User: What surface does this 65-residue minibinder cover on its target, a RelE/ParE family toxin from a type II toxin-antitoxin system of Pseudomonadota?

Target: MWTQGGRRGCRPTKSCAAFANASPPPRRPVRISVSSEAQADFDAALDWYLGELAFDAADRFADAFERALTQLQSFPEMGSIGRYRTRVFILPTFPYSLIYRVSPDSVRIIALAHHARRPGYWAGRR

Starting binder: MSKKELIEEISNRFEELIKEYDFPPESVKWIREQLEMMKSNPNITSREIHKIAKEIEDLIKSLLQ

The predicted pose of the binder on its target:
């Protein structure tokens, strides 16, 4: 019944994907950098999983961090708008967010923030 | 937690498993060599500790199957 509720033209999700061929061209990946403070945040988080002897979770956590960096290189504005001219990208399944800033040619990660920490503790970071 | 404390905790866990199970002697030797590499590296990183610990755990899982 295409004429009735024709917006259900994507009956199967695969058929929507099959004819949605007008995707914009991939954006050129921007430069990405991780501040020394954000690197220390990551090391401390990784050490926490290792201290719990949760080696599989540590592996998934490190993988989620790296994939998030790759995603932000391709889509710098993907994260939510945050405080102090930042954006916030939640790591899927982990209680951490990347706090970052966007420039025309770059993304800079300034913190990896545990959700239980006081918001904005990273405000002085560049 | 310091890197030294972290490595000691990991080492104690694996030594407990070695005591609990009757692993092949060559596997025990290899595990202890890996633990010694971590302990003897004053500049070891969190990522290096993770890699070594995961390799030991993977061996132990394969031995227990």
């Amino acid at each position: 019944m295409w004429t009735q509720g024709g917006r259900r033209g994507c009956r199967p999700t695969k058929s929507c994907a099959a004819f949605a061929n007008a995707s914009p061209p991939p954006r050129r990946p921007v430069r990405i950098s991780v501040s020394s403070e954000a690197q220390a945040d990551f090391d401390a988080a990784l050490d926490w999983y290792l201290g719990e002897l949760a080696f599989d979770a540590a592996d998934r956590f490190a993988d989620a961090f790296e994939r998030a960096l790759t995603q932000l290189q391709s889509f710098p504005e993907m994260g939510s708008i945050g405080r102090y001219r930042t954006r916030v990208f939640i790591l899927p399944t982990f209680p951490y967010s990347l706090i970052y800033r966007v420039s025309p040619d770059s993304v800079r990660i300034i913190a990896l923030a545990h959700h239980a920490r006081r918001p904005g503790y990273w405000a002085g970071r560049r | 937690m310091s890197k030294k404390e972290l490595i000691e905790e990991i080492s104690n866990r694996f030594e407990e498993l070695i005591k609990e199970y009757d692993f092949p002697p060559e596997s025990v030797k290899w595990i202890r060599e890996q633990l010694e590499m971590m302990k003897s590296n004053p500049n070891i990183t969190s990522r290096e500790i993770h890699k070594i610990a995961k390799e030991i755990e993977d061996l132990i899982k394969s031995l227990l199957q």

Reply: It covers a mostly helical patch where the target's hydrophobic Phe42, Leu46, Leu50, Leu53 and Phe55 lie among the acidic Asp47, Asp56, Asp59 and Glu66. The binder meets it with helices 1 and 3. All structures and binding effects here are predictions; none is measured. Each candidate is compared with the working design, the best one so far.

User: In which direction does E57S push binding?

Reply: Downward, in the prediction. The binder's Glu57, in helix 3, rests against target Phe55, close to the like charge of Asp56. Serine removes that charge, but yields no reliable model of the complex. It may be too short to cover the ring.

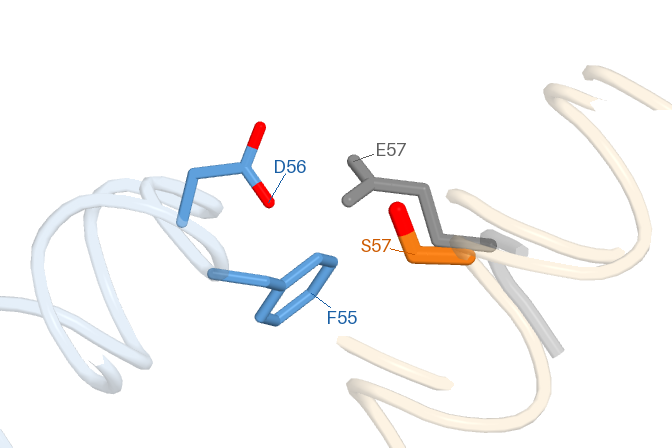
E57S beside target Phe55 and Asp56, with the old side chain gray, the new one orange and target residues blue. Each close-up shows one of several predicted models, with close polar atoms joined by dashes; the description keeps to bonds found in a majority of the models.

User: Does I49M improve recognition of the target?

Reply: No, predicted recognition worsens. Both side chains touch target Leu50 from helix 3, so the contacts don't explain the loss. Perhaps the stiffer, branched isoleucine fits more snugly.

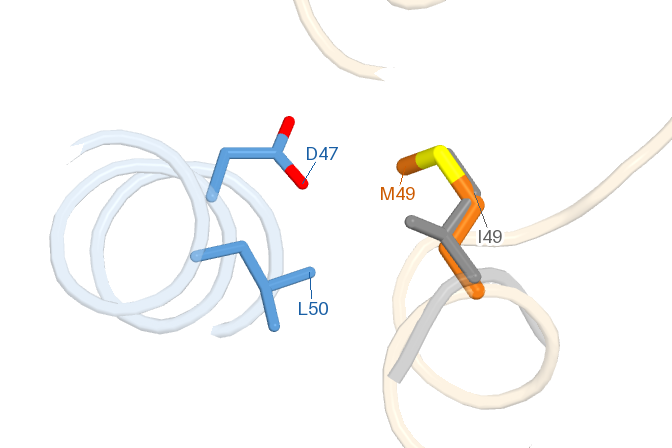
I49M with target Asp47 and Leu50.

User: Is A53Y likely to hurt the interaction?

Reply: Yes, it is expected to hurt badly. The binder's Ala53, in helix 3, lies against target Phe55, and the tyrosine candidate cannot be placed with confidence. A gap that suits a methyl group probably has no room for a ring.

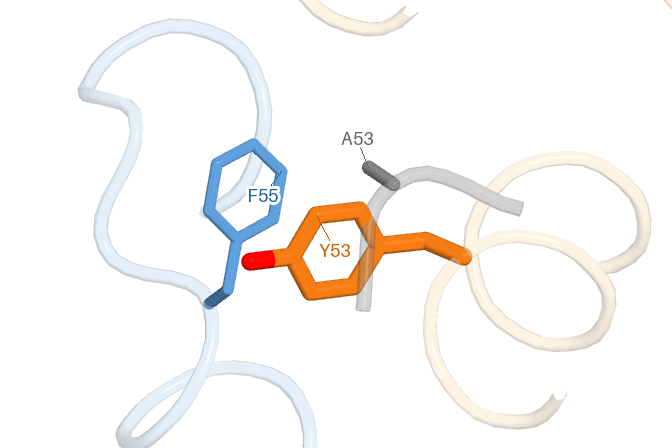
A53Y with target Phe55.

User: Claim: the S46N candidate binds better than the working design. Agree or disagree?

Reply: Disagree; its computed binding is far worse. Ser46, in binder helix 3, touches target Leu46 and hydrogen-bonds to Asp47. Asparagine can form hydrogen bonds too, but its binding arrangement is uncertain, suggesting that this spot depends on serine's small size.

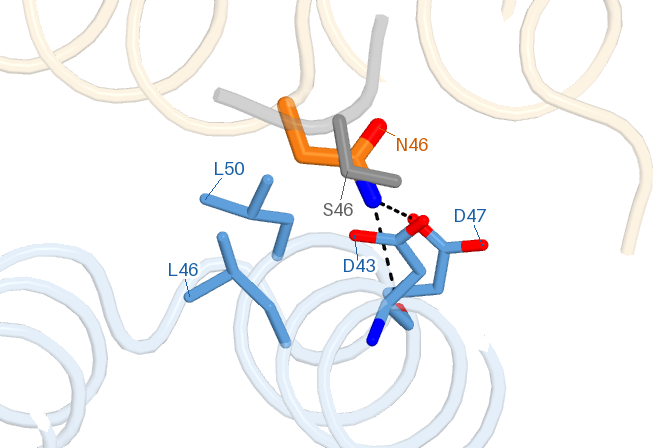
S46N among target Asp43, Leu46, Asp47 and Leu50.

User: Tell me what R47A does to affinity.

Reply: It lowers predicted affinity. Arg47, in binder helix 3, leans on target Phe42 and forms a salt bridge with Glu66. Alanine gives up both and only grazes target Leu46. A new hydrogen bond from binder Ser46 to the backbone of target Asp43 apparently cannot compensate.

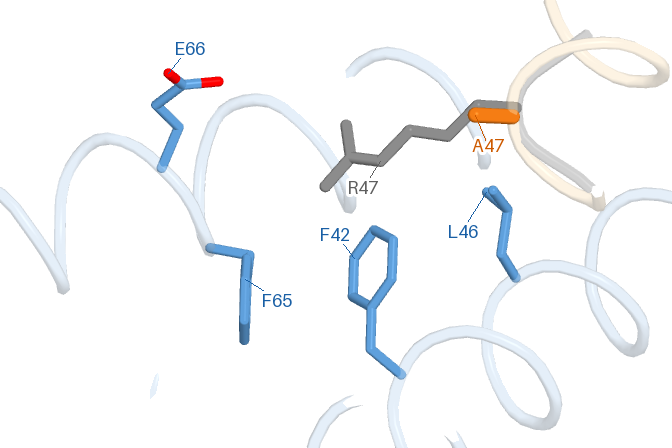
R47A with target Phe42, Leu46, Phe65 and Glu66.

User: Which way does L6Y move binding?

Reply: Sharply downward, as modelled. Leu6, in binder helix 1, nestles against target Asp47 and Leu50. No dependable complex emerges with tyrosine, whose ring may be too bulky here.

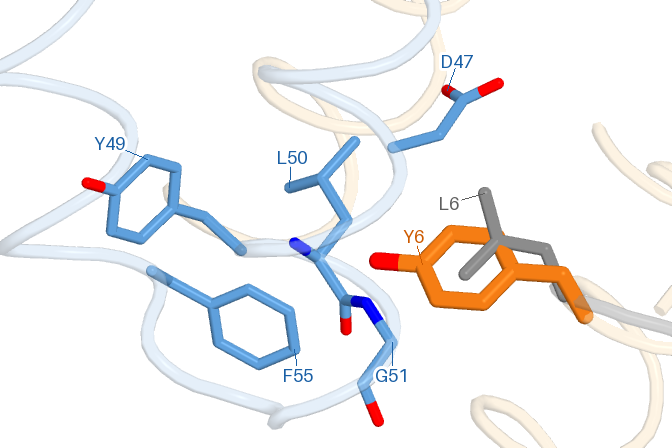
L6Y laid onto the earlier design's pose, with target Asp47, Tyr49, Leu50, Gly51 and Phe55.

User: Does L6K, at the same position, confer better recognition?

Reply: No, recognition is predicted to be much worse. Lysine could in principle pair with target Asp47, but this candidate also lacks a trustworthy placement. Losing leucine's hydrophobic fit against target Leu50 is a plausible cause.

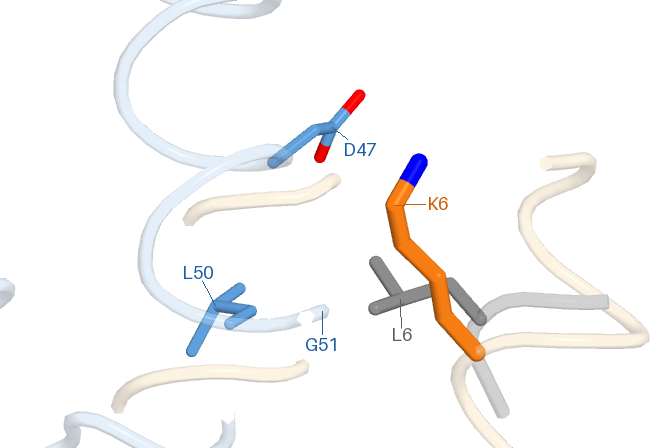
L6K near target Asp47, Leu50 and Gly51.

User: Would R13H harm the interaction?

Reply: No, it is predicted to help greatly, and this candidate replaces the starting sequence as the working design. From binder helix 1, arginine and histidine both contact Leu53 in a target loop, so the contacts leave the gain unexplained. A compact ring may settle there more readily than a long, charged chain.

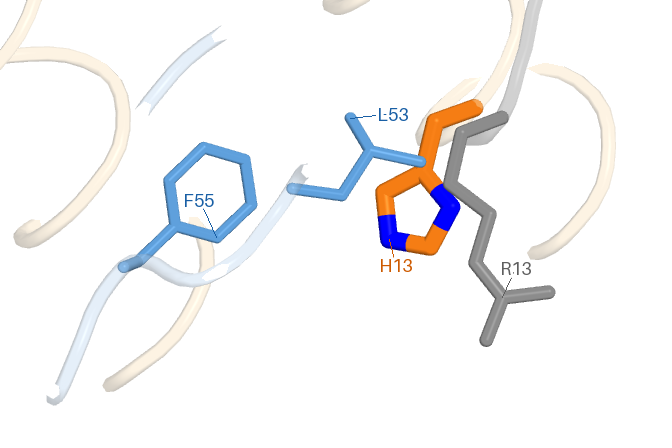
R13H with target Leu53 and Phe55.

User: Claim: adding I7V makes a better binder. Agree or disagree?

Reply: Disagree; predicted binding is about equal. Neither isoleucine nor valine at this helix 1 position keeps in contact with the target, which probably explains the indifference. The working design retains Ile7.

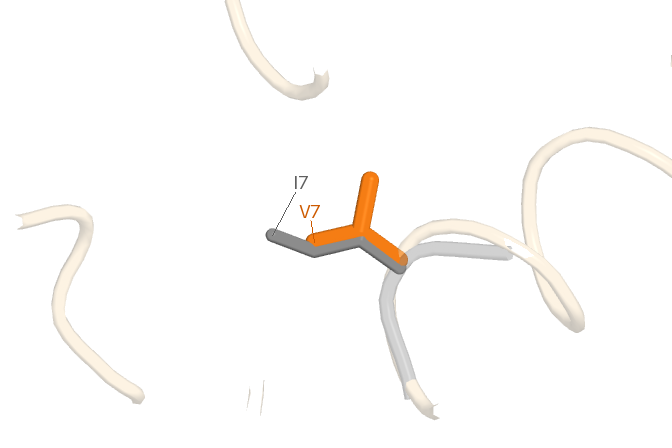
I7V, with no target residue close enough to draw.

User: Tell me how R47M affects affinity.

Reply: It raises computed affinity, and the mutation is carried forward. Methionine loses the salt bridge to target Glu66 but keeps the contact with Phe42 and adds Ala62. Meanwhile, binder His50 shifts its hydrogen bond from the backbone of target Asp59 to the side chain. Taken with the alanine result, this suggests that reaching the hydrophobic patch matters more than carrying a charge.

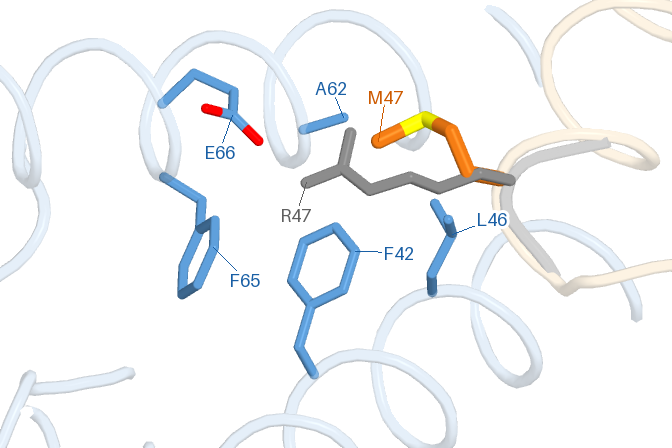
R47M with target Phe42, Leu46, Ala62, Phe65 and Glu66.

User: In which direction does E57H shift binding?

Reply: Upward, by prediction, so it joins R13H and R47M in the working design. Histidine preserves glutamate's contact with target Phe55 and adds a hydrogen bond to Asp56. Serine also removed the negative charge yet fared worse, so the benefit seems to require a side chain that still reaches these neighbors.

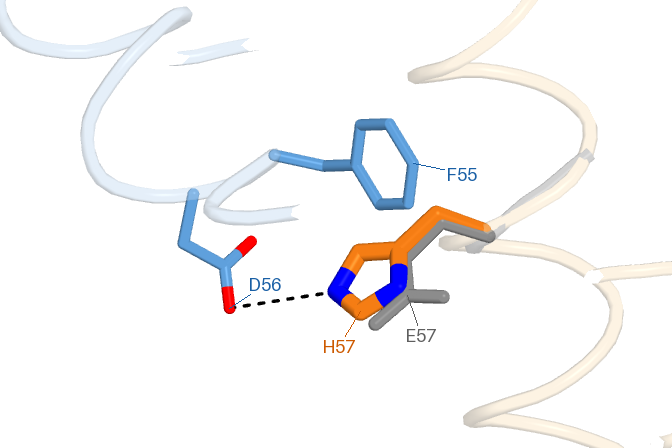
E57H beside target Phe55 and Asp56.

User: Does K61Y give improved recognition?

Reply: No; modelled recognition is essentially unaffected. Lys61, in binder helix 3, forms a salt bridge with target Asp56, while tyrosine makes no lasting contact. The bridge from binder Lys54 to target Asp59 also disappears, so these pairs may contribute little. Lys61 stays.

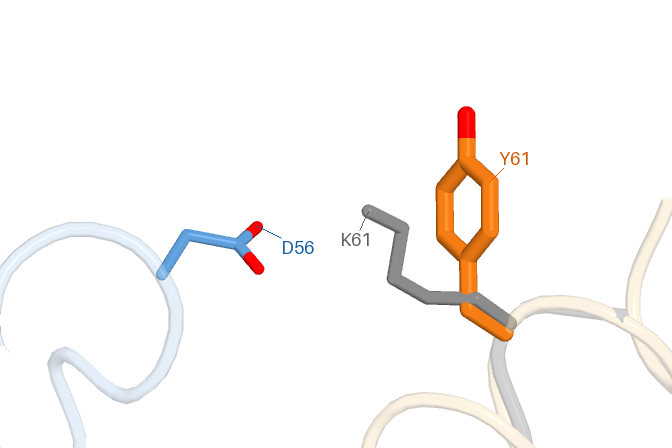
K61Y with target Asp56.

User: Is P25E likely to weaken the interaction?

Reply: No, the interaction is expected to stay about the same. The position is in binder helix 2, where neither proline nor glutamate steadily engages the target. The mutation is not kept.

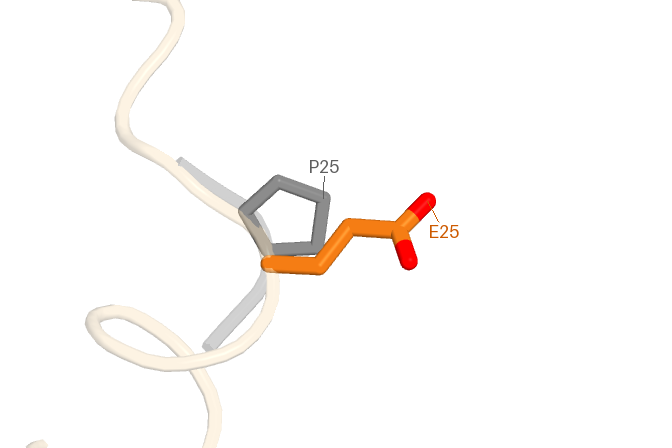
P25E, with no target residue near enough to show.

User: Claim: the I10Y candidate outdoes the working design. Agree or disagree?

Reply: Disagree; it is predicted to bind far worse. Ile10, in binder helix 1, sits against target Phe55, and tyrosine leaves the modelled complex uncertain. As with A53Y, a large ring may crowd the space that Phe55 occupies.

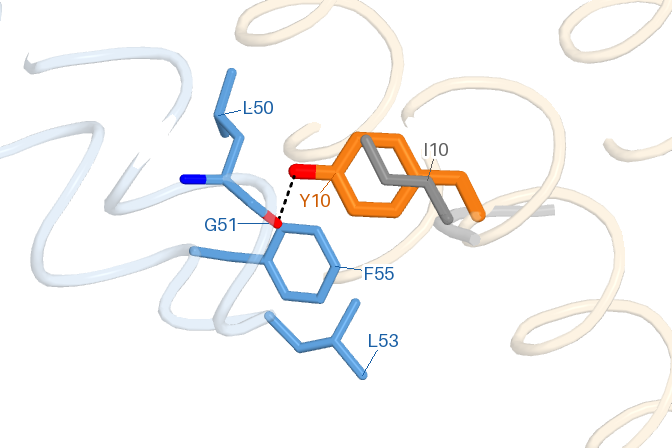
I10Y among target Leu50, Gly51, Leu53 and Phe55.

User: Tell me what H50L does to affinity.

Reply: It leaves predicted affinity roughly unchanged, and binder His50 remains. From helix 3, both side chains touch target Leu46, Leu50, Ala58 and Asp59. With leucine, Asp59 loses its hydrogen bond from this position and its salt bridge with binder Lys54. In exchange, binder Ser46 and Met47 meet target Leu46, and binder Lys54 lies against target Asp56. The extra packing may offset the polar losses.

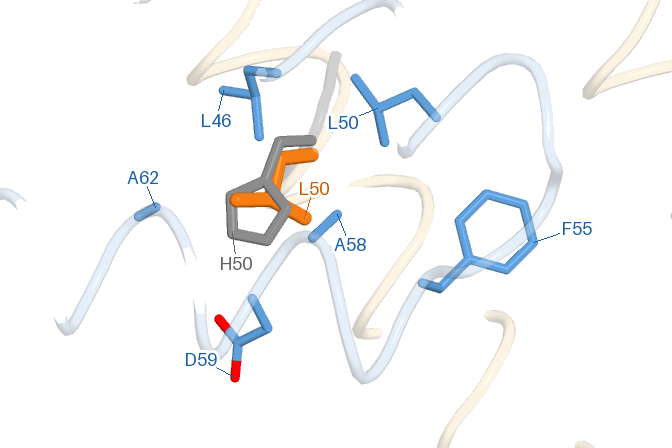
H50L with target Leu46, Leu50, Phe55, Ala58, Asp59 and Ala62.

User: Which way does L6Q push binding?

Reply: Steeply downward, according to the prediction. Glutamine still touches target Leu50, and trades leucine's packing against target Asp47 for a hydrogen bond to its backbone. Since tyrosine and lysine also do badly, this position appears to need a nonpolar side chain of about leucine's size.

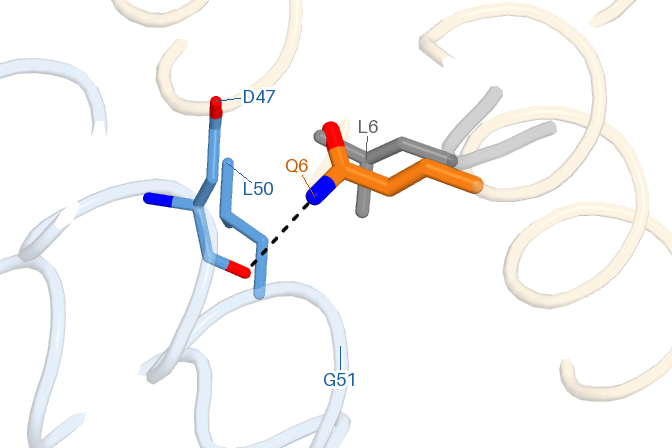
L6Q near target Asp47, Leu50 and Gly51.

User: Which design comes out best overall?

Reply: The one carrying R13H, R47M and E57H. Its interface is confidently modelled, and it is predicted to bind far better than the start.

Final binder: MSKKELIEEISNHFEELIKEYDFPPESVKWIREQLEMMKSNPNITSMEIHKIAKEIHDLIKSLLQ

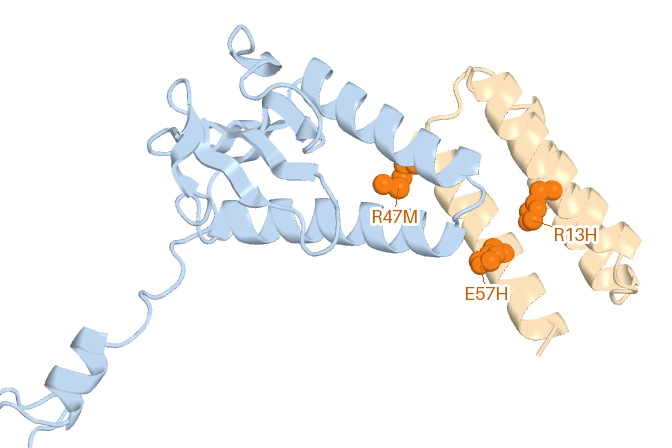
The whole final complex, with the target pale blue, the binder pale orange and side chains that differ from the start as orange spheres.

User: What does this target want from a binder?

Reply: The predictions favor a close fit around its hydrophobic residues. Target Phe55 is surrounded by binder Ile10, His13, Phe14, Ala53, Lys54 and His57. Here the preference is for a branched aliphatic side chain at 10, a tiny one at 53, and histidines at 13 and 57, which also reach target Leu53 and Asp56, respectively. Target Leu50 is best served by leucine at binder position 6 and isoleucine at 49, and target Phe42 by a long, nonpolar side chain at 47.

Near the target's acids, the predictions favor a small hydrogen-bonding residue at binder position 46, while position 50 accepts either histidine or leucine. The salt bridges from binder positions 47 and 61 appear dispensable. The changes to avoid in the binder are tyrosine at 6, 10 or 53, polar or charged groups at 6, extra bulk at 46, and shortening 47 or 57 so that they can no longer reach the target's aromatic rings.